# Antibody Fv replacements at the interface with a bacterial zinc transporter

Target, a bacterial zinc transporter (possibly a single domain): MTNHEHSHNHDHSHSHTHEHSHEHSHEQGQEMTLEQKLTTLLSHWIGHNDSHKDNYLSWAGKAKDAGLIDMASFLEQAGSLSQEVTQKLEEALKQVKG

Starting Fv, with heavy (HC) and light (LC) chains each numbered sequentially: VH: EVQLQQPGPVLVKPGPSVKISCKASGFTFTDYDMHWVKQSHGKSLEWIGLVYPSDGIAYYNQQFKGKATLTVDTSSSTAYMDLNSLTSEDSAVYYCTRLNALLGLFDVWGTGTTVTVSS VL: QIVLTQSPALMAASPGEKVTITCSVSSSDIGNLLHWYQQKSETSPKPWIYGISNLASGVPVRFSGSGSGTSYSLTISSMEAEDAATYYCQQTLRRPFTFGGGTKLEIK

In silico complex, binder last:
Amino acid sequence: MTNHEHSHNHDHSHSHTHEHSHEHSHEQGQEMTLEQKLTTLLSHWIGHNDSHKDNYLSWAGKAKDAGLIDMASFLEQAGSLSQEVTQKLEEALKQVKG
Amino acid sequence: EVQLQQPGPVLVKPGPSVKISCKASGFTFTDYDMHWVKQSHGKSLEWIGLVYPSDGIAYYNQQFKGKATLTVDTSSSTAYMDLNSLTSEDSAVYYCTRLNALLGLFDVWGTGTTVTVSS
Amino acid sequence: QIVLTQSPALMAASPGEKVTITCSVSSSDIGNLLHWYQQKSETSPKPWIYGISNLASGVPVRFSGSGSGTSYSLTISSMEAEDAATYYCQQTLRRPFTFGGGTKLEIK
């Protein structure tokens, strides 16, 4: 119960003996699990992606006001696609939680 | 060493604005989202918003839209918060802090700037 | 927005006493994105416990964090004078990020 996944599975160390390379305990600050890391990253990505979406839509409005109609249309499409990305990230977040 | 340096206390009158700097050193400025937090009465902590130094996009807590403006200057590794239309309710300590995206944690906090708006 | 309610707001403990402070969260699940900060008088908050139960660098092992769902705790197994401070919980799952109201812990 010792290696990296550890080349081996399973599983965890030990030791000291468990504790192994590990000779330390839960009380020493256990590493985040993959699911915890993914939850954290997904939360961050969702927030950042929504901010990019809002920025594209804001600049689409400015482009439209300046008469740059085709540019505004592409920026609106970028916003719509970004919303779909957010939806997928939210679906992924639901799977990690549960 | 990783630091976020803010100016010392400021005393201002109601009405105008104040701009508070947050100078980063010891890390790559554009790798971290920069956040701002208000601490009222030495107790309550309120999240103001953030700015992404990589592209300058800001996001605001609804309570601070129109009150705070968050910007960055990547050439000087400095984040700024501008507070407008000052009233006594704006008297507080203001912190900048960076988000560690892998931990979801404010892992480094600025030194804090006490703003006192005297009537 | 997600509301965090800390309890108690103020408490005191003698050296060696076990201390538990709690953070109630209005959302039924914030994942692992519940953190604790320690703040001493006239200083900036410091990361103390992150991701529910992970101790920040330099935090003594007498501190622990636990919880799930809507209820989270910071525990000191044996109070020491240097532990006197204000402790804040925070969630960072959803914007706006929110903090608890704080628990001021004093040494008797």
């Amino acid at each position: 119960m010792t290696n990296h996944e550890h080349s081996h599975n399973h599983d965890h160390s030990h030791s000291h003996t468990h504790e192994h390379s590990h000779e330390h305990s839960h009380e020493q600050g256990q590493e985040m699990t993959l699911e915890q890391k993914l939850t954290t990253l997904l939360s961050h990505w969702i927030g950042h992606n929504d901010s990019h979406k809002d920025n594209y839509l804001s600049w689409a409005g400015k482009a439209k006001d300046a008469g740059l109609i085709d540019m505004a249309s592409f920026l609106e499409q970028a916003g719509s696609l970004s919303q779909e990305v957010t939806q997928k990230l939210e679906e992924a977040l639901k799977q990690v939680k549960g | 060493e990783v630091q976020l340096q803010q100016p010392g206390p400021v005393l201002v009158k109601p009405g105008p604005s104040v701009k508070i700097s947050c100078k980063a050193s010891g890390f790559t400025f554009t790798d971290y989202d920069m956040h701002w937090v208000k601490q009222s009465h030495g107790k309550s902590l309120e999240w103001i918003g953030l700015v992404y130094p990589s592209d300058g996009i800001a996001y605001y807590n609804q309570q601070f839209k129109g009150k705070a403006t968050l910007t960055v200057d990547t050439s000087s590794s400095t984040a700024y918060m501008d507070l407008n239309s000052l009233t006594s309710e704006d008297s507080a300590v203001y912190y900048c802090t960076r988000l560690n995206a892998l931990l979801g944690l404010f892992d480094v906090w600025g030194t804090g700037t006490t703003v006192t708006v005297s009537s | 927005q997600i509301v965090l309610t800390q309890s108690p707001a103020l408490m005191a403990a003698s050296p060696g006493e076990k201390v538990t402070i709690t953070c109630s969260v209005s959302s039924s699940d914030i994942g692992n994105l519940l953190h604790w900060y320690q703040q001493k008088s006239e200083t900036s908050p410091k990361p103390w416990i992150y991701g529910i139960s992970n101790l920040a660098s330099g935090v003594p092992v007498r501190f622990s964090g636990s919880g799930s769902g809507t209820s989270y705790s910071l525990t000191i197994s044996s109070m020491e004078a240097e532990d006197a401070a204000t402790y804040y919980c925070q969630q960072t799952l959803r914007r706006p990020f929110t903090f608890g109201g704080g628990t001021k812990l004093e040494i008797k």

All structures and binding effects described here are predicted by computation, not measured in the laboratory.

## CDR-H2, CDR-H3 and the light-chain loops

Round 1 assesses HC Y52H/LC R94H, and the predicted effect is strongly detrimental. In the starting design, HC Tyr52 of CDR-H2 rests against target His48, and LC Arg94 of CDR-L3 forms a salt bridge with target Glu90. The variant cannot be placed reliably on the target. Histidine offers a smaller ring than tyrosine and, unlike arginine, is mostly uncharged, so either replacement may be responsible.

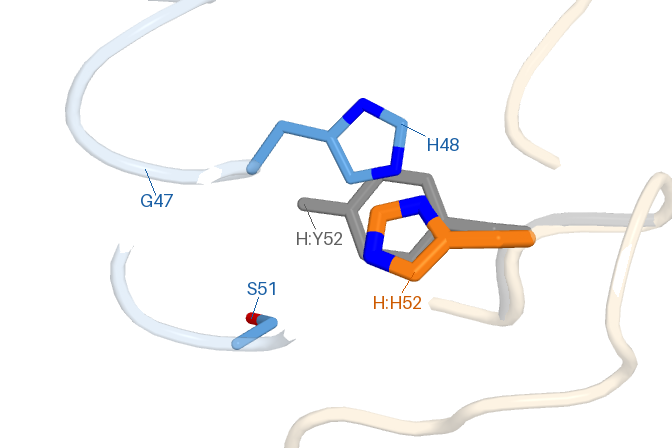
HC Y52H overlaid on the earlier pose near target Gly47, His48 and Ser51, with the old side chain gray, the new one orange and target residues blue. Dashes in these pictures mark polar contacts in a single prediction; the description keeps to bonds found in a majority of the models.

In round 2, LC L55T is predicted to bind about as well as the working design, still the starting Fv. LC Leu55 of CDR-L2 has no stable partner, and threonine only grazes target Gln28. The pose shifts, giving LC Asp29 a backbone hydrogen bond with target Lys97 but bringing LC Arg94 near that same positive residue. These effects may cancel, and the replacement is not kept.

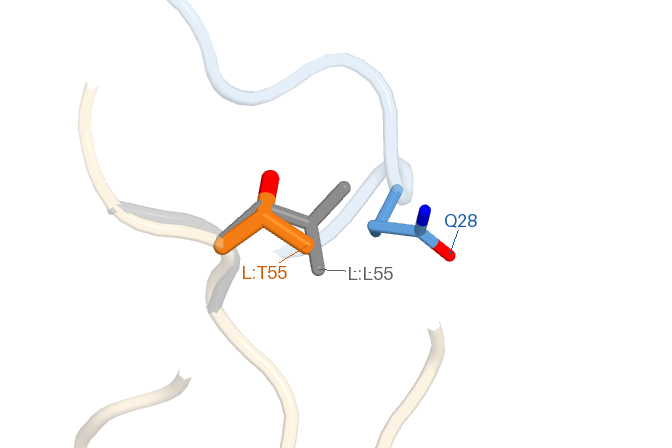
LC L55T near target Gln28, with the old binder overlaid on the new pose.

When it comes to HC L102M/LC R95K in round 3, predicted binding gets much worse. HC Leu102 of CDR-H3 lies against target Leu41, while LC Arg95 of CDR-L3 hydrogen-bonds to target Ser51 and the backbone of target Gly47. No dependable pose emerges for the variant. Lysine keeps the charge but may be unable to bridge those partners as arginine's broad guanidinium group does.

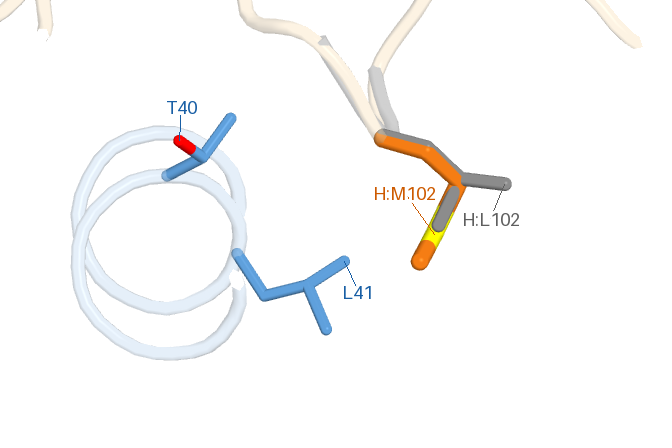
HC L102M overlaid on the earlier pose beside target Thr40 and Leu41.

In round 4, LC N54Y leaves the modelled hold on the target tighter. This CDR-L2 asparagine only brushes target Gly29, Gln30 and Met32, whereas tyrosine packs against target Gln28, Glu31, Met32 and Gln36 and hydrogen-bonds to the last. The pose shifts, adding a hydrogen bond from HC Asp33 to target His44 and contact between LC Tyr50 and target Met32. The large ring plausibly fills space where the target's loop meets its helix. The replacement enters the working design.

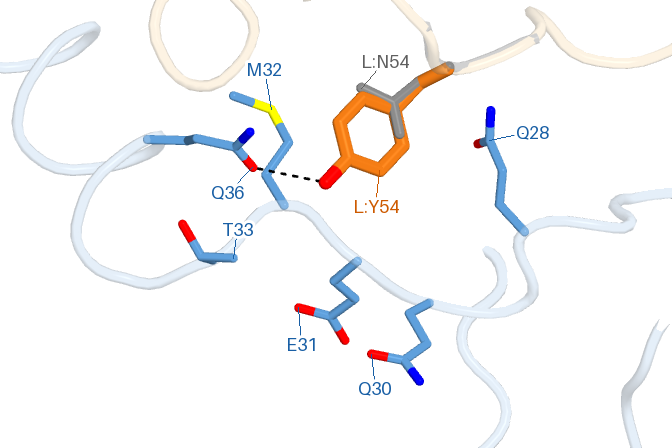
LC N54Y among target Gln28, Glu31, Met32 and Gln36, with the old binder overlaid on the new pose.

With LC R94K in round 5, predicted binding suffers. The salt bridge from LC Arg94 to target Glu90 disappears, and lysine finds no lasting partner. Charge alone seems insufficient in this pose, perhaps because lysine has a shorter reach. Arginine stays.

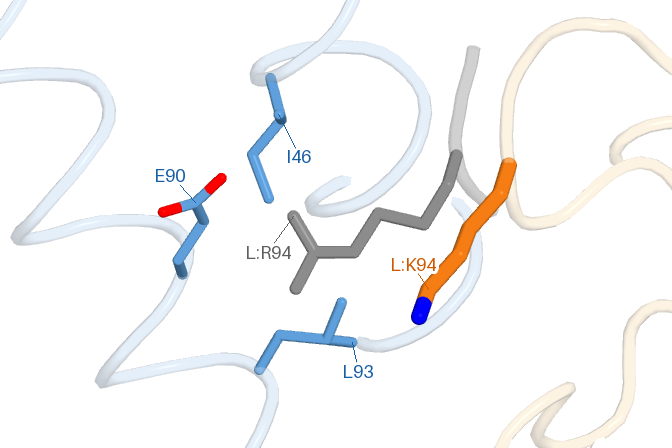
LC R94K near target Ile46, Glu90 and Leu93.

## Around the target helix from Leu41 to Asn55

Round 6 evaluates HC D55T/LC R95L, and the computed verdict is strongly unfavorable. HC Asp55 of CDR-H2 hydrogen-bonds to target His52 in the working design, and LC Arg95 to target Gly47 and Ser51. Leucine's side chain cannot form such bonds, and threonine lacks aspartate's charge. With no reliable pose for the variant, the cause remains unresolved.

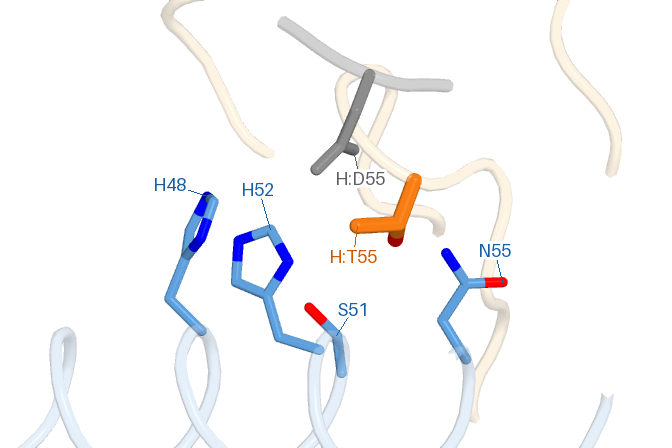
HC D55T near target His48, Ser51, His52 and Asn55.

Versus the working design, HC D55N/L99R in round 7 is predicted to bind better. HC Asn55 hydrogen-bonds to target Ser51 in place of His52. In CDR-H3, HC Leu99 only skims target His44, and arginine reaches target Thr40, Ser43 and His44 just as lightly.

Nearby, HC Tyr52 gains a hydrogen bond to the target Gly47 backbone and contact with target Ser51, while HC Ile57 trades target His52 for Asp54. The bond from HC Asp33 to target His44 is lost, as is LC Tyr54's contact with target Gln28. The benefit may come from reseating CDR-H2 along the helix, and both replacements are carried forward.

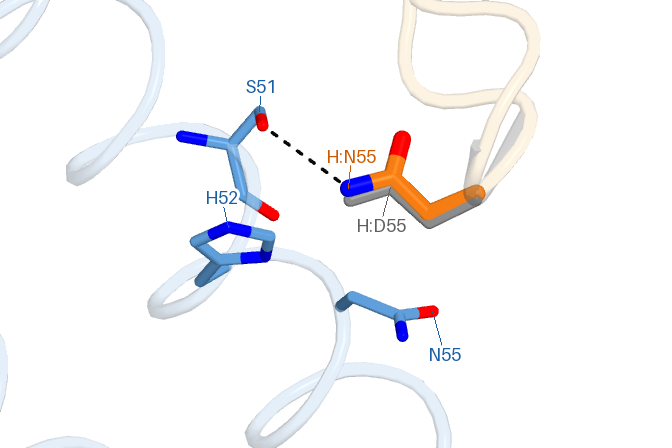
HC D55N near target Ser51, His52 and Asn55, with the old binder overlaid on the new pose.

As for HC N55Y/Y59F in round 8, expected binding gets far worse. Before the change, HC Asn55 bonds to target Ser51, and HC Tyr59, also in CDR-H2, hydrogen-bonds to target Asp54 and the backbone of target Asp50 and Ser51. The variant has no trustworthy pose. Phenylalanine lacks the hydroxyl for such bonds, and tyrosine at HC 55 may crowd the helix.

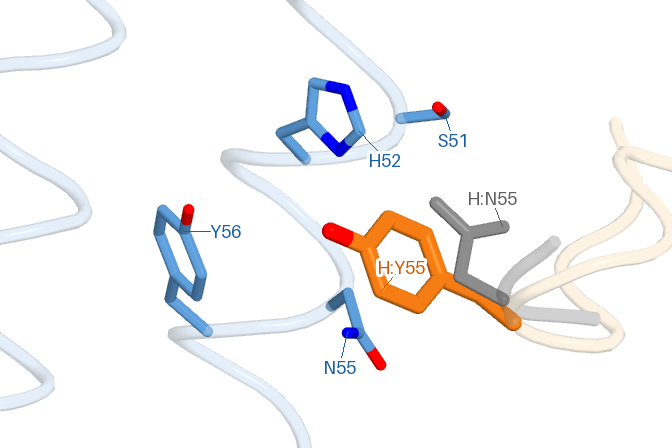
HC N55Y overlaid on the earlier pose near target Ser51, His52, Asn55 and Tyr56.

In round 9, HC A101P/L102M tightens the predicted hold on the target. Both CDR-H3 positions keep their partners, with proline against target His44 and methionine against target Leu41. HC Arg99 gains a hydrogen bond to target His44, and HC Tyr52 settles onto target Gly47. Proline may stiffen the loop while flexible methionine adapts to its hydrophobic neighbor, though their contributions are not separated. Both join the working design, and the tolerance of methionine here casts suspicion on LC R95K in round 3.

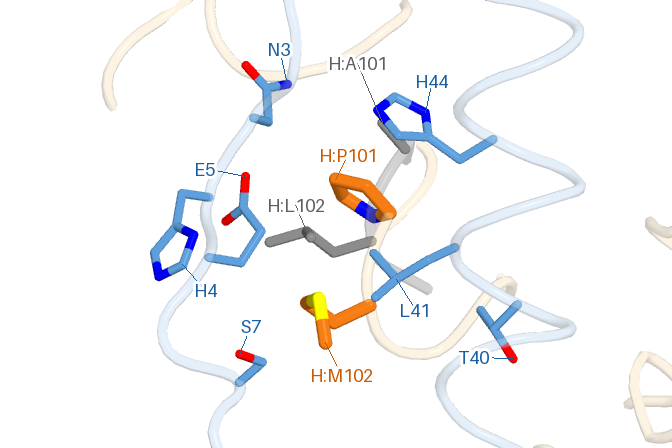
HC A101P/L102M beside target Thr40, Leu41 and His44.

On the matter of HC N55Q/P101H in round 10, modelled binding suffers greatly. HC 55 leaves target Ser51 and Asn55 to bond with target His48 and lean on target His52, while HC His101 still meets target His44. LC Arg95 regains its earlier contacts, but HC Tyr52 loses target Gly47 and HC Ile57 loses target Asp54. The longer amide, the loss of proline's rigidity, or both may unseat CDR-H2.

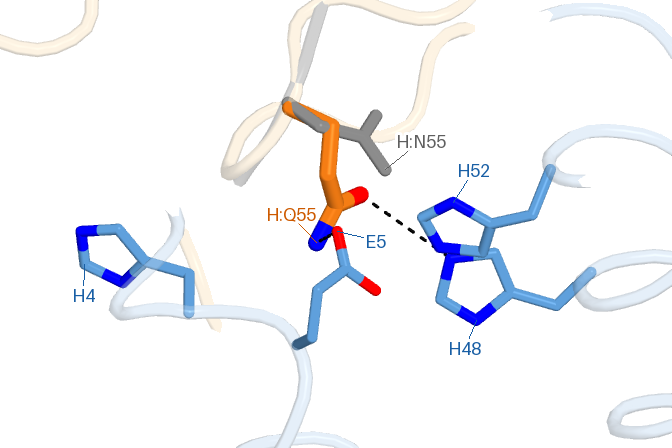
HC N55Q near target His48 and His52, with the old binder overlaid on the new pose.

Round 11 tests HC I57F/LC R94K, which is predicted to be detrimental. HC Ile57 covers target Ser51, Asp54 and Asn55, whereas phenylalanine misses the serine. HC Ser54 and Asn55 gain hydrogen bonds to target His48 and His52, respectively, but LC Thr92 loses its backbone bond to target Ser43. Neither arginine nor lysine at LC 94 now has a stable partner, so the bulky ring is the likelier cause.

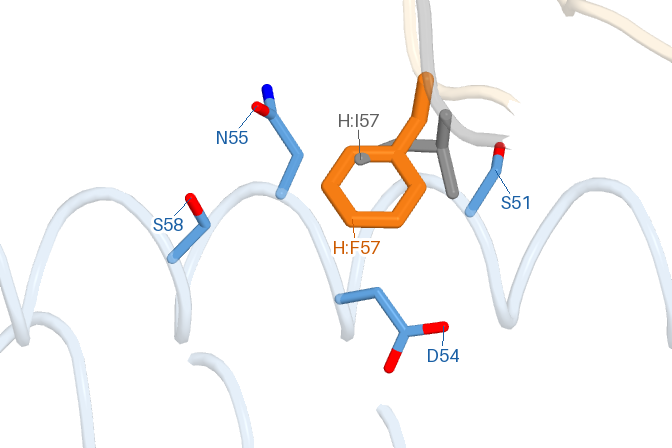
HC I57F against target Ser51, Asp54, Asn55 and Ser58.

## CDR-L2 and CDR-L1 near target Gln30 to Thr40

Versus the working design, LC Y54F in round 12 binds about equally well in the prediction. Phenylalanine retains the packing against target Gln30, Glu31, Met32 and Gln36 but gives up the hydrogen bond to the last. This suggests that the ring, more than its hydroxyl, supplies the benefit in round 4. Tyrosine is retained.

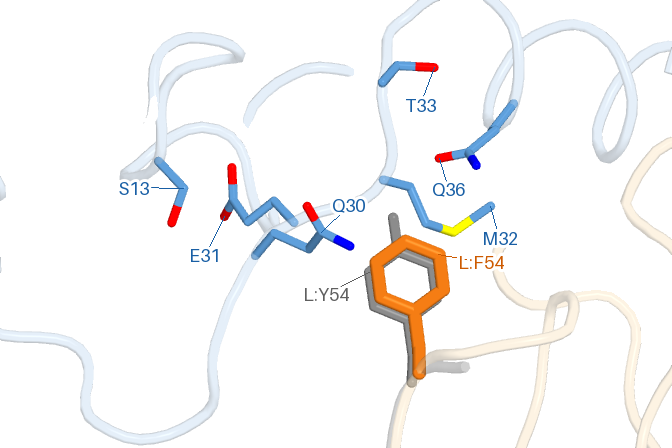
LC Y54F among target Gln30, Glu31, Met32 and Gln36.

When it comes to HC D31M/LC L33E in round 13, computed binding gets much worse. HC 31 in CDR-H1 makes no persistent contact before or after. LC Leu33 of CDR-L1 spans target Thr39 and Thr40, while glutamate keeps only the latter. HC Arg99 also loses target His44, although HC Ser54 gains a bond to target His48. Partly burying a charge at a site suited to leucine is a plausible cost.

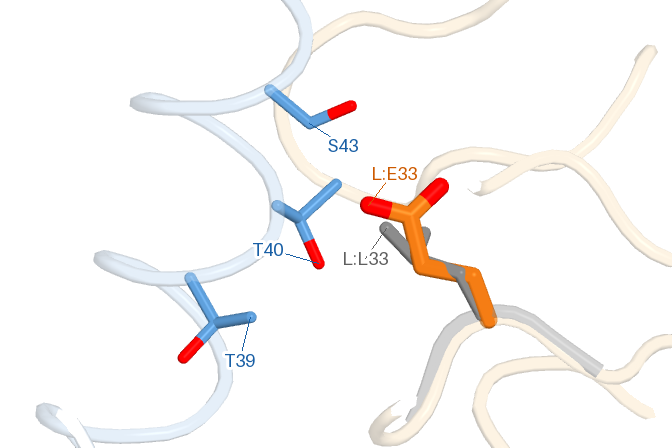
LC L33E beside target Thr39, Thr40 and Ser43.

## The surroundings of target His44 and Ser51

In round 14, HC I57V/R99I leaves the predicted hold far looser. The shorter valine loses target Asp54, and isoleucine at HC 99 preserves neither arginine's hydrogen bond nor its packing with target His44. HC Tyr52 and HC Asn55 also lose packing, and LC Thr92 its bond to target Ser43, suggesting a wider loosening along the helix.

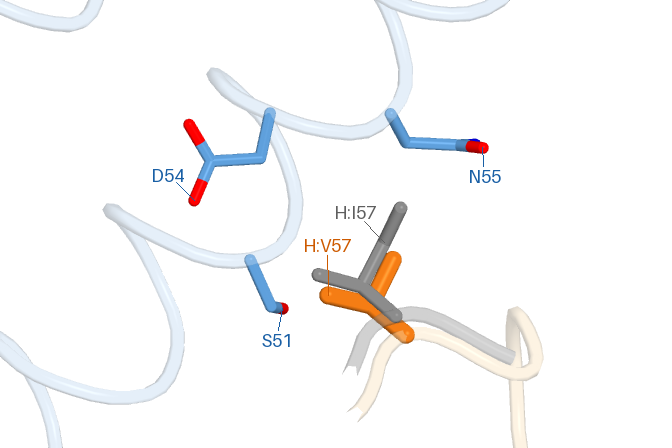
HC I57V near target Ser51, Asp54 and Asn55.

With HC P101R/LC Y50R in round 15, expected binding suffers severely. In the working design, HC Pro101 sits against target His44, and the framework residue LC Tyr50 against target Met32. Long, charged side chains may fit poorly at these packing sites, but the variant yields no credible pose to show how.

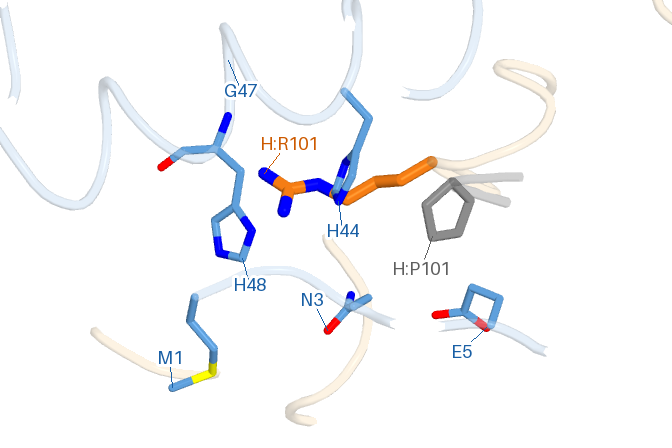
HC P101R overlaid on the earlier pose near target His44, Gly47 and His48.

Round 16 assesses HC I57L/R99L, and the predicted effect is strongly detrimental. HC Leu57 keeps isoleucine's partners, target Ser51, Asp54 and Asn55, but HC Leu99 only grazes target His44, without arginine's hydrogen bond. HC Tyr52 and HC Asn55 lose packing, and HC Tyr59 its bond to the target Asp50 backbone. Together with round 14, this points to HC Arg99 as important, although both rounds also alter HC 57.

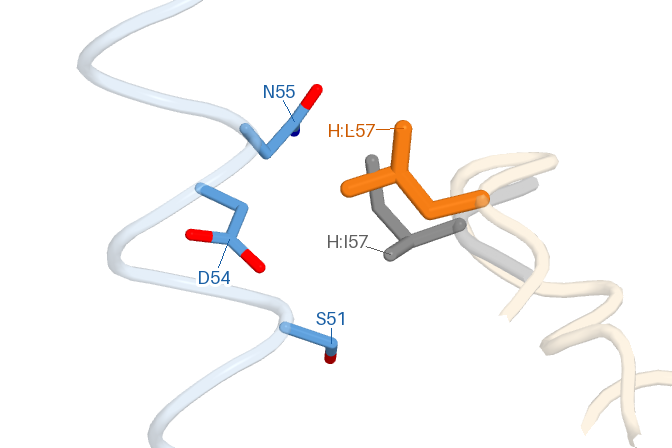
HC I57L near target Ser51, Asp54 and Asn55.

## The interface as a whole

The best design overall carries HC D55N/L99R/A101P/L102M and LC N54Y. It is predicted to bind far better than the starting Fv, with moderate confidence in the modelled interface.

Final sequence: VH: EVQLQQPGPVLVKPGPSVKISCKASGFTFTDYDMHWVKQSHGKSLEWIGLVYPSNGIAYYNQQFKGKATLTVDTSSSTAYMDLNSLTSEDSAVYYCTRRNPMLGLFDVWGTGTTVTVSS VL: QIVLTQSPALMAASPGEKVTITCSVSSSDIGNLLHWYQQKSETSPKPWIYGISYLASGVPVRFSGSGSGTSYSLTISSMEAEDAATYYCQQTLRRPFTFGGGTKLEIK

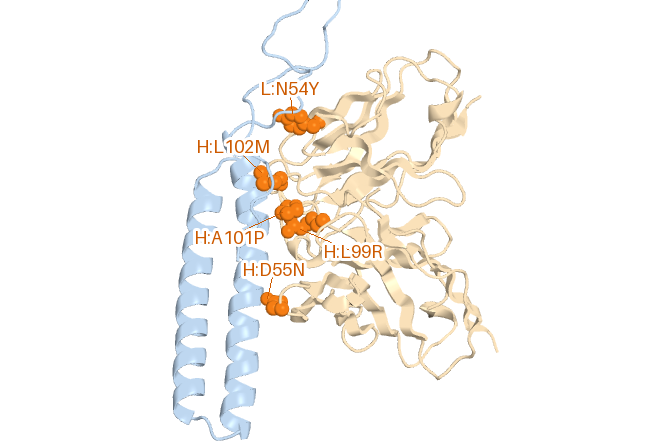
The final complex, with the target pale blue, the binder pale orange and side chains that differ from the start as orange spheres.

The predictions favor a binder that follows the target helix from Gln36 to Asn55 and also covers the preceding loop. At the loop, they favor an aromatic ring at LC 54, with or without a hydroxyl, and LC Tyr50 against target Met32. LC Asn32 and LC Leu33 cover target Thr39 and Thr40, while LC Thr92 and LC Leu93 make backbone hydrogen bonds with target Ser43.

Around target Leu41 and His44, the favored combination is a long hydrogen-bond donor (HC Arg99), a compact, rigid residue (HC Pro101) and a flexible hydrophobic one (HC Met102). From target Gly47 to Asn55, it is hydrogen-bonding tyrosines at HC 52 and 59, a short neutral amide at HC 55 and isoleucine at HC 57.

The predictions disfavor variants with larger side chains at HC 55, 57 or 101, aliphatic residues in place of HC Arg99, or charges at LC 33 or 50. Variants that replace HC Tyr52, HC Tyr59 or the arginines at LC 94 and 95 also fare worse, although those arginines make no steady contact in the final model. Most of these preferences come from paired replacements, so they apply more firmly to the combinations than to any single residue.